# A minibinder for a zinicin-like metallopeptidase

The binder covers two exposed strand edges on a zinicin-like metallopeptidase from Bacillota, together with the helices beside them. One edge lies next to the target's first helix, which presents a pair of aspartates. The other is longer, rich in tyrosine, and flanked by a helix bearing carboxylates and histidines.

Target sequence: MAKPTFDEFAAMLDQAVDSIPPHFLRDLTGGFNLQQNKKCEDDYYILGEYIEDSMLGCFIVFYYGSFVALLEDESVDCWKAEIIDTVLHEIQHHLESLAGQEDLAKREIEELAKALKS

Starting binder, 70 residues: MRLERRYYYFTAFIELNGRLYPVFITLIEVIDEEGNSRVRIRLLFPEELLEELLRSNPGTRVKSIYVRKR

Folding the sequences together gives this model.
Amino acid sequence: MAKPTFDEFAAMLDQAVDSIPPHFLRDLTGGFNLQQNKKCEDDYYILGEYIEDSMLGCFIVFYYGSFVALLEDESVDCWKAEIIDTVLHEIQHHLESLAGQEDLAKREIEELAKALKS
Amino acid sequence: MRLERRYYYFTAFIELNGRLYPVFITLIEVIDEEGNSRVRIRLLFPEELLEELLRSNPGTRVKSIYVRKR
Repeated sequence: MAKPTFDEFAAMLDQAVDSIPPHFLRDLTGGFNLQQNKKCEDDYYILGEYIEDSMLGCFIVFYYGSFVALLEDESVDCWKAEIIDTVLHEIQHHLESLAGQEDLAKREIEELAKALKS
Repeated sequence: MRLERRYYYFTAFIELNGRLYPVFITLIEVIDEEGNSRVRIRLLFPEELLEELLRSNPGTRVKSIYVRKR
């Protein structure tokens, strides 16, 4: 299968985010940021980052190049699954930052992940 | 079941350390089947801006990263 283009990746991200109840996205003032480049650390590809910035707000970055390097020509479903996992992981940390309670954020995200699979 | 999306495009500039960086803003209005709408933001900006924020702006913190083994 041909790999998604950057624009197709952005569309898949939009679909993933639309499946998330809006209250999970509250106060994510910088939204979602997309970068074309790959980002690596040691033996790992960095797929996403949660960043707090005084000018741009709280936002989640996605590295399209890292998705390409990891997934190459895997199925669209595989790409969508990895995008969802990345989104949920970073939203969990956003919620932890808002609430200050790691266990509650983790439980909320786990319940959401189950709902998305049903 | 199906959501309607409307896209609005804006360009803004951010000055950081004496340089101007373009920020492409996509405003996404999501309308559900009942006609309720909400708005979210997607940003596209140069890699150089992100690198400079992380390198030199004390108000910028990476709070989490998500990784996969190569």

Binder strand 3 pairs with the first edge at target F32 and L34, while strand 4 and the tail follow the second from target E52 to D43. All structures and binding effects described here are computed, and none has been measured. Each design is made from the best one so far, the incumbent, and compared with it.

## I41->K

The replacement I41->K, in strand 3, gives a better predicted binder. Isoleucine offers only backbone pairing with target F32. Lysine keeps that, hydrogen-bonds to the backbone of target T29 and rests against G30. A flexible chain with a polar tip plausibly suits this loop, and the design becomes the incumbent.

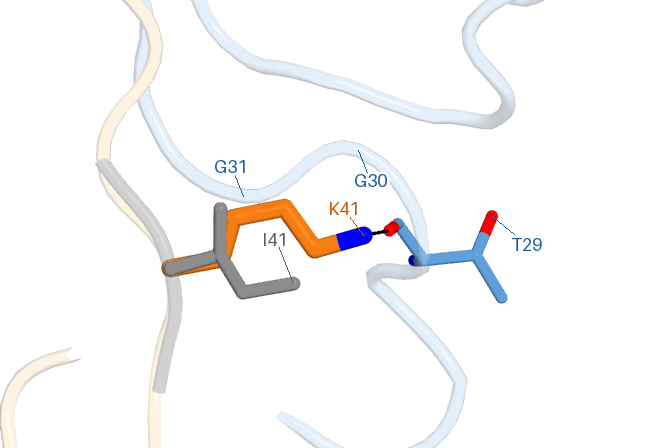
I41->K beside target T29, G30 and G31, with the old side chain gray, the new one orange and target residues blue. Each close-up shows one of several predicted models, with close polar atoms joined by dashes; the text goes by what most predictions agree on, which may be fewer bonds.

## K41->I and I65->F

Combining K41->I with I65->F makes a poorer predicted binder. The reversion gives up target T29 and G30. In strand 4, the phenylalanine leaves target E49 for L47, T86 and H89, and binder G59 loses its backbone bond to target S54. Either replacement could be responsible.

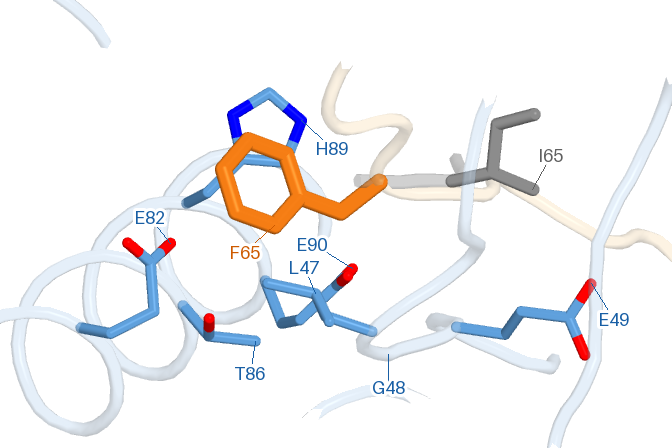
I65->F among target L47, E49, T86 and H89.

## K41->R

With K41->R alone, the design is a poorer predicted binder. Arginine preserves the charge and the bonds to target T29 and F32 but no longer lies against G30, and contacts with target M55 and Y63 disappear elsewhere. Lysine's advantage therefore seems to involve its fit to the loop, beyond simple charge.

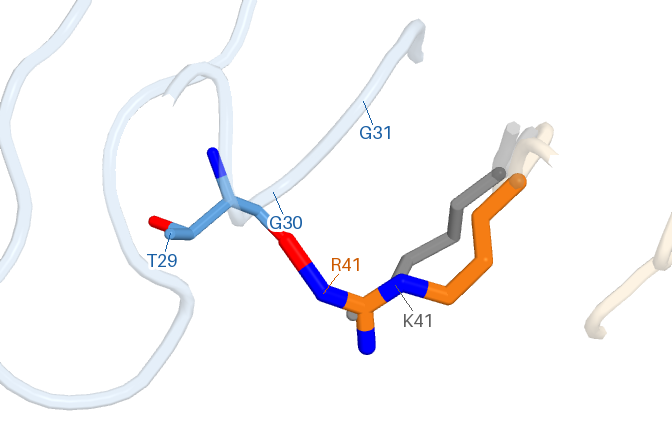
K41->R next to target T29, G30 and G31.

## K41->T and S64->K

K41->T with S64->K yields a far poorer predicted binder. The short threonine only grazes target G31 and F32. In strand 4, lysine finds a salt bridge to target E41 but abandons serine's hydrogen bonds to target E90 and H93 and its backbone pairing with Y50. Both strand edges are disturbed, which may explain the size of the loss.

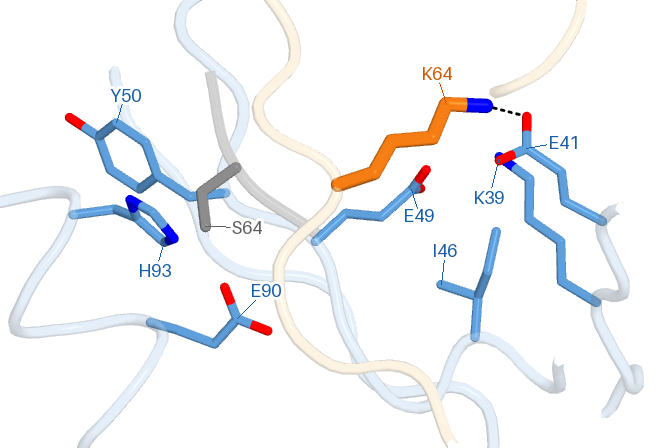
S64->K with target E41, Y50, E90 and H93.

## R68->D

R68->D, near the end of strand 4, produces a much poorer predicted binder. Arginine lies across target L47 and L70 and forms salt bridges with E82 and D85. Aspartate keeps the backbone bond to target Y45, but loses L47 and both bridges and puts a negative charge near E82. Repulsion and reduced nonpolar contact are the likely costs.

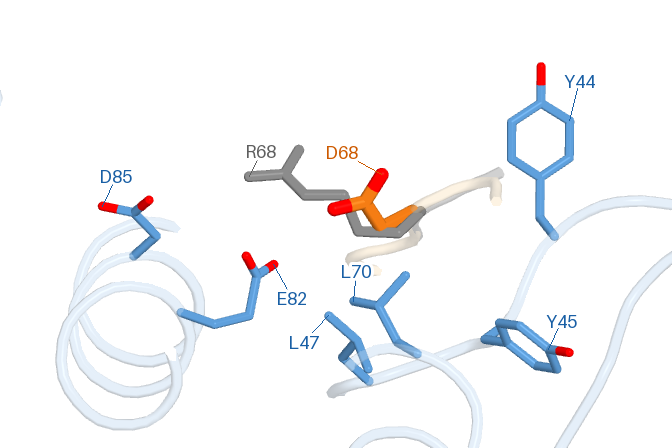
R68->D near target L47, L70, E82 and D85.

## R42->K and L53->H

The design carrying R42->K and L53->H is a far poorer predicted binder. In the incumbent, R42 bridges to target D14 and touches L34, while L53, in the binder's helix, meets target D53. The altered binder cannot be placed reliably on the target, so there are no new contacts to interpret.

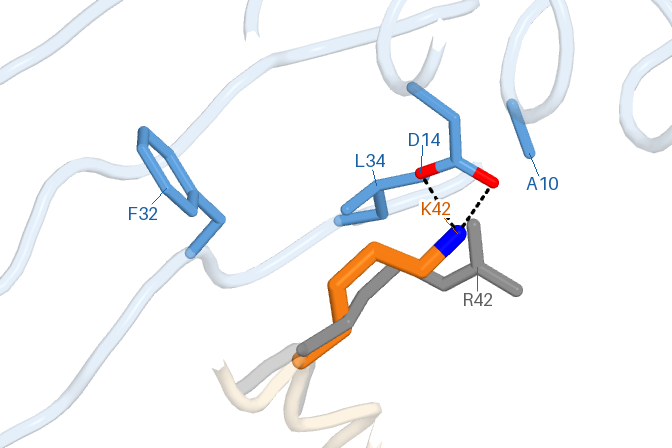
R42->K with target A10, D14, F32 and L34.

## Y7->A and I65->F

Y7->A together with I65->F results in a poorer predicted binder. Alanine removes a strand 1 hydrogen bond to target D14. Phenylalanine gives up isoleucine's contact with target E49 and merely brushes I46, G48, H89 and E90. The ring may struggle to settle here, though its effect is not isolated.

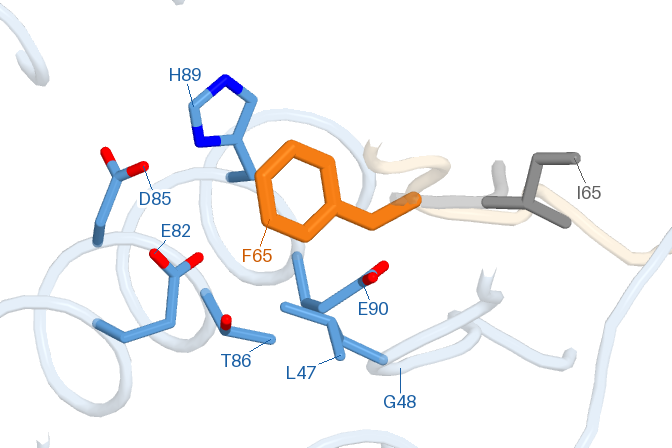
I65->F near target G48, H89 and E90.

## R5->Y and L43->K

A poorer predicted binder comes from R5->Y plus L43->K. In strand 1, tyrosine trades a salt bridge with target D18 for a hydrogen bond and packing. The new lysine in strand 3 bonds to the backbone of target G30, while binder K41 loses its hold on target T29 and G30. The two lysines may be competing for one loop.

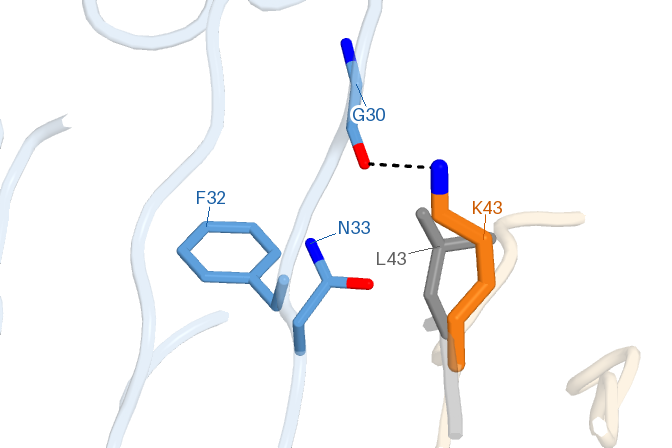
L43->K beside target G30, F32 and N33.

## L53->Y and K63->Y

Introducing L53->Y and K63->Y makes a much poorer predicted binder. Binder Y53 adds a hydrogen bond to target D53 and reaches M55 and L56, but binder N57 loses its own bond to that aspartate. The tyrosine at 63 forfeits a salt bridge to target E52, which binder R61 takes over. These exchanges do not readily explain so large a drop.

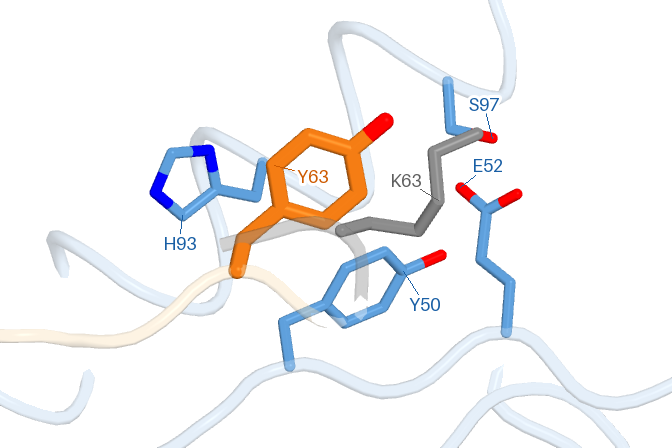
K63->Y among target Y50, E52, H93 and S97.

## R40->P and F45->M

R40->P and F45->M leave the design a poorer predicted binder. Proline still touches target V17 but cannot reproduce arginine's salt bridges to D14 and D18, and it generally sits badly in a strand. In the loop after strand 3, methionine retains target F59 but loses N33 and L56. Both losses could matter.

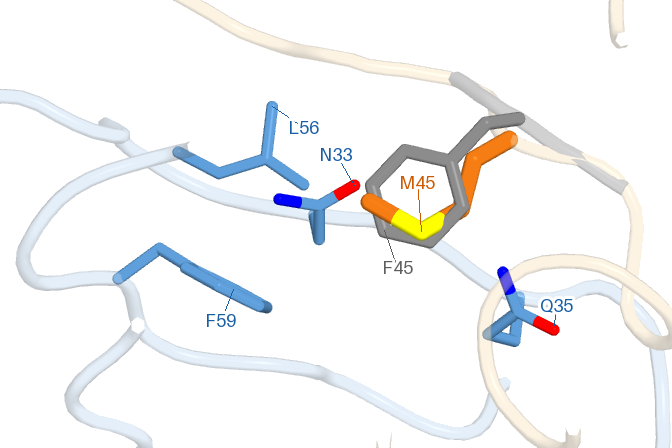
F45->M with target N33, Q35, L56 and F59.

## K41->Q and R68->L

Pairing K41->Q with R68->L gives a far poorer predicted binder. Glutamine keeps lysine's contacts and adds a bond to the backbone of target G30. Leucine preserves the packing on target L47, L70 and E82 without the salt bridges. Two positive charges leave the interface with an acidic target, which may contribute, but the blame cannot be divided.

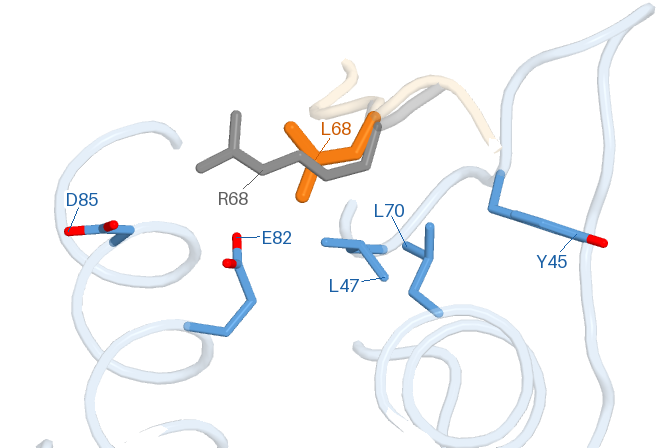
R68->L near target L47, L70, E82 and D85.

## K41->I and Y66->H

With K41->I and Y66->H, the result is a poorer predicted binder. Isoleucine again surrenders target T29 and G30. Histidine, in strand 4, maintains tyrosine's backbone bonds and its contacts with target L47, T86 and H89, losing only D85. The reversion is already predicted to be unfavorable alone, so this says little about histidine.

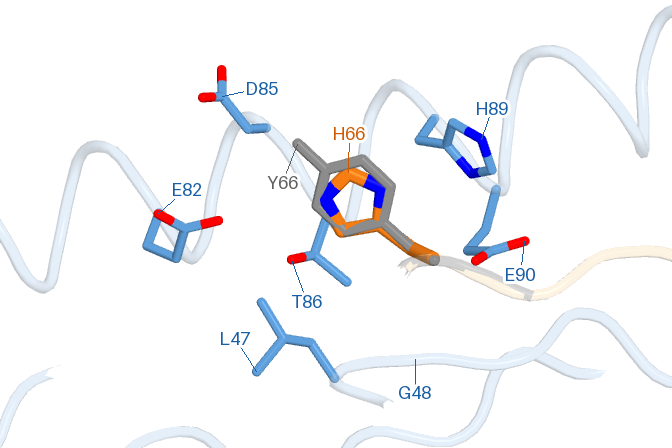
Y66->H among target L47, D85, T86 and H89.

## L3->F and L43->F

The replacements L3->F and L43->F make a poorer predicted binder. Near the binder's amino terminus, F3 touches target D18 just as leucine does. Binder F43 shifts its packing from target N33 to G30, which binder K41 then ceases to touch. The ring may be crowding the lysine.

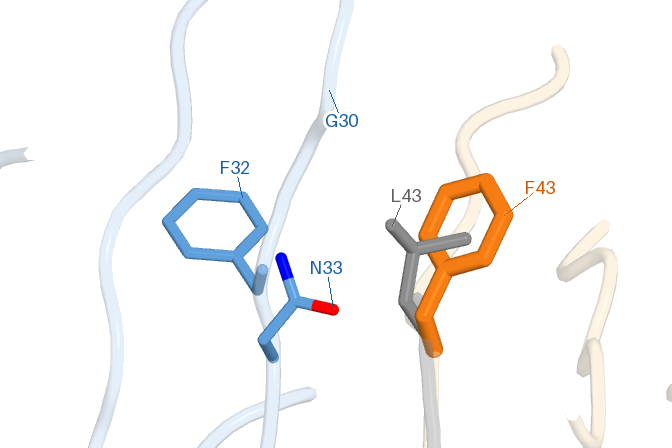
L43->F next to target G30, F32 and N33.

## R68->I

R68->I gives about as good a predicted binder as the incumbent, which stays in place. Isoleucine loses the salt bridges to target E82 and D85 yet holds on to Y45, L47 and L70. The bridges thus appear dispensable when a branched nonpolar residue covers the leucines, and aspartate's penalty probably reflects its own charge and weaker packing.

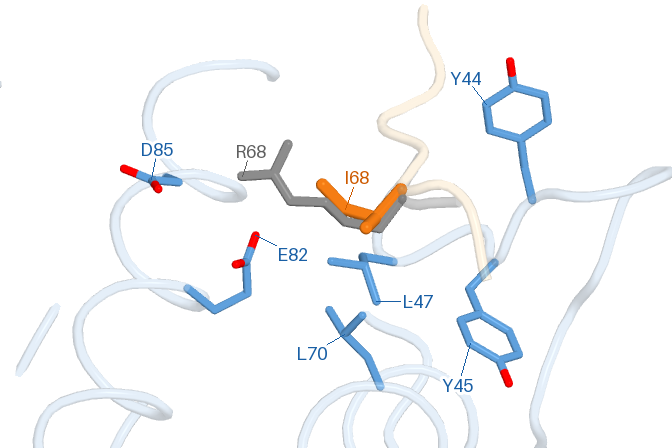
R68->I with target Y45, L47, L70, E82 and D85.

## R42->F and L43->K

R42->F alongside L43->K produces a poorer predicted binder. Phenylalanine exchanges the salt bridge to target D14 for broader packing across L13, D14, F32 and L34. Binder R5 now bridges to that aspartate, while binder Y7 lets go of it. The new lysine takes over target G30 from binder K41, echoing the other replacements at 43 and suggesting the same cost.

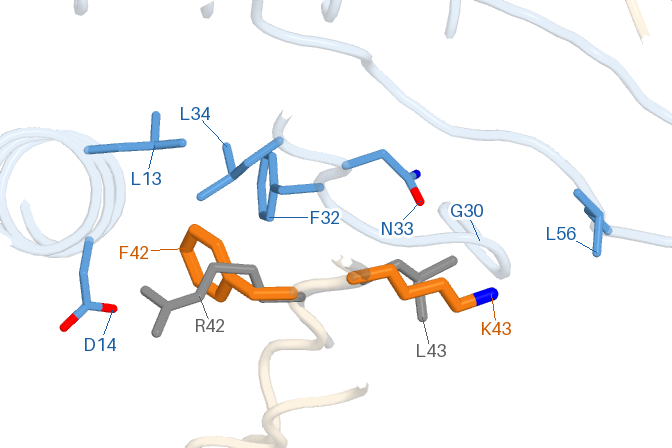
R42->F and L43->K among target L13, D14, G30, F32, N33 and L34.

## V62->I and V67->F

After V62->I and V67->F, both in strand 4, the design is a poorer predicted binder. Isoleucine adds target E49 to the existing contact with I51, and phenylalanine meets the same target Y44 and I46 as valine. No contact is lost, so the contacts leave this result unexplained.

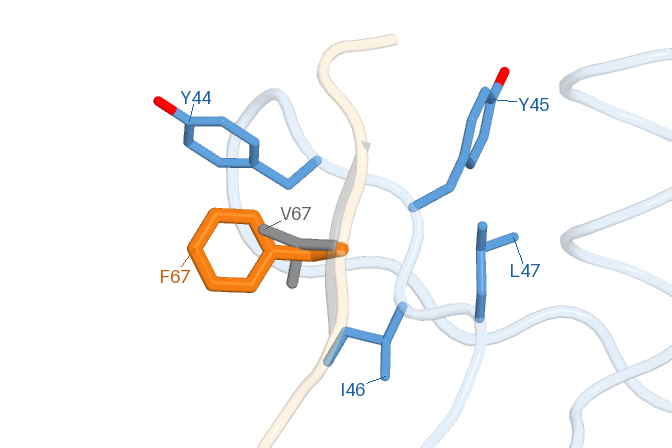
V67->F beside target Y44, Y45, I46 and L47.

## I65->V and V67->M

I65->V with V67->M is a better predicted binder. Valine keeps target E49 and also touches I46, while methionine continues to cover target Y44 and I46. Farther away, binder R38 gains a bond to the backbone of target D18. A smaller residue beside a flexible one may fit this strand more comfortably, though neither is tested alone. Both join K41 in the new incumbent.

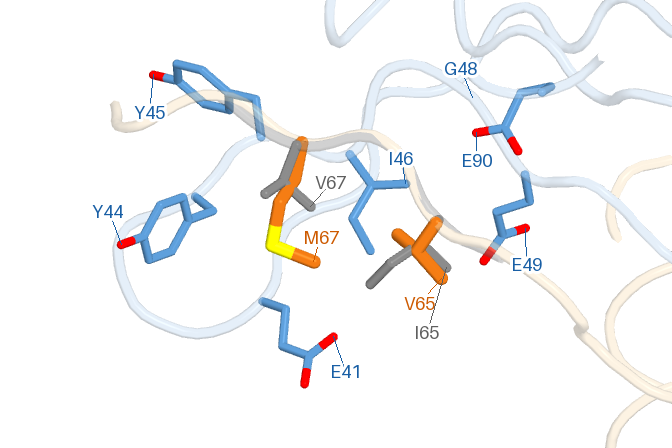
I65->V and V67->M with target Y44, I46 and E49.

## R42->F and Y66->H

Adding R42->F and Y66->H gives a better predicted binder, and both are kept. Phenylalanine spreads over target L13, D14, F32 and L34, with binder R5 supplying the salt bridge to D14 in place of R42. Histidine retains tyrosine's contacts except target D85, to which binder R68 forms a bridge.

Each replacement appears earlier in a losing pair where binder K41 is removed or displaced. Those partners may have masked a benefit, although the binder now also differs at 65 and 67. Covering the nonpolar patch is an attractive explanation, but the gain belongs to the pair.

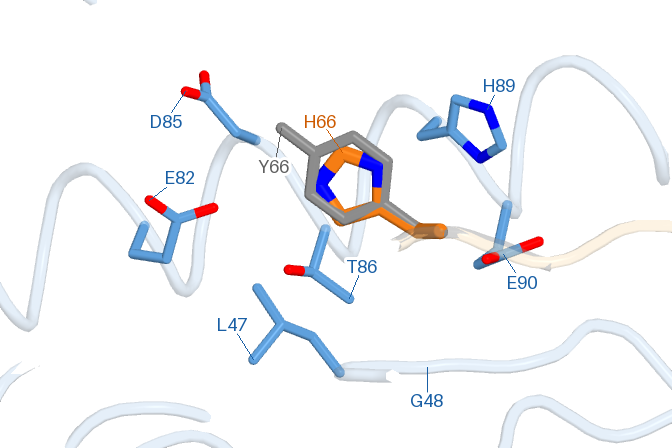
Y66->H near target L47, D85, T86, H89 and E90.

## I41->K, R42->F, I65->V, Y66->H and V67->M together

The best design overall carries these five replacements. It is a far better predicted binder than the starting design, and its interface is modelled with confidence.

Final sequence: MRLERRYYYFTAFIELNGRLYPVFITLIEVIDEEGNSRVRKFLLFPEELLEELLRSNPGTRVKSVHMRKR

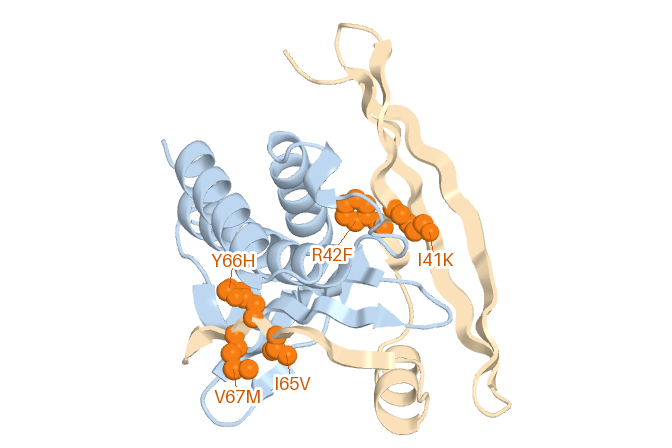
The whole final complex, with the target pale blue, the binder pale orange and side chains that differ from the start as orange spheres.

## What this target wants from a binder

The predictions favor backbone pairing along both strand edges, supported by side chains matched to the neighboring surface. On binder strand 3, they prefer lysine at 41, against target T29 and G30, to isoleucine or arginine. The best design puts phenylalanine at 42 over the nonpolar patch, keeps leucine at 43 and phenylalanine at 45, and uses R5 and R40 to meet target D14 and D18.

On binder strand 4, the favored combination is K63 by target E52, a small hydrogen-bonding serine at 64, valine and methionine at 65 and 67 over target I46, and histidine at 66 against target L47 and H89. Binder position 68 accepts arginine or isoleucine, both of which cover target L47 and L70.

The clearest thing to avoid is aspartate at 68. On the weaker evidence of paired replacements, the predictions also disfavor residues at 43 that displace K41, proline at 40, lysine at 64, and phenylalanine at 65 or 67.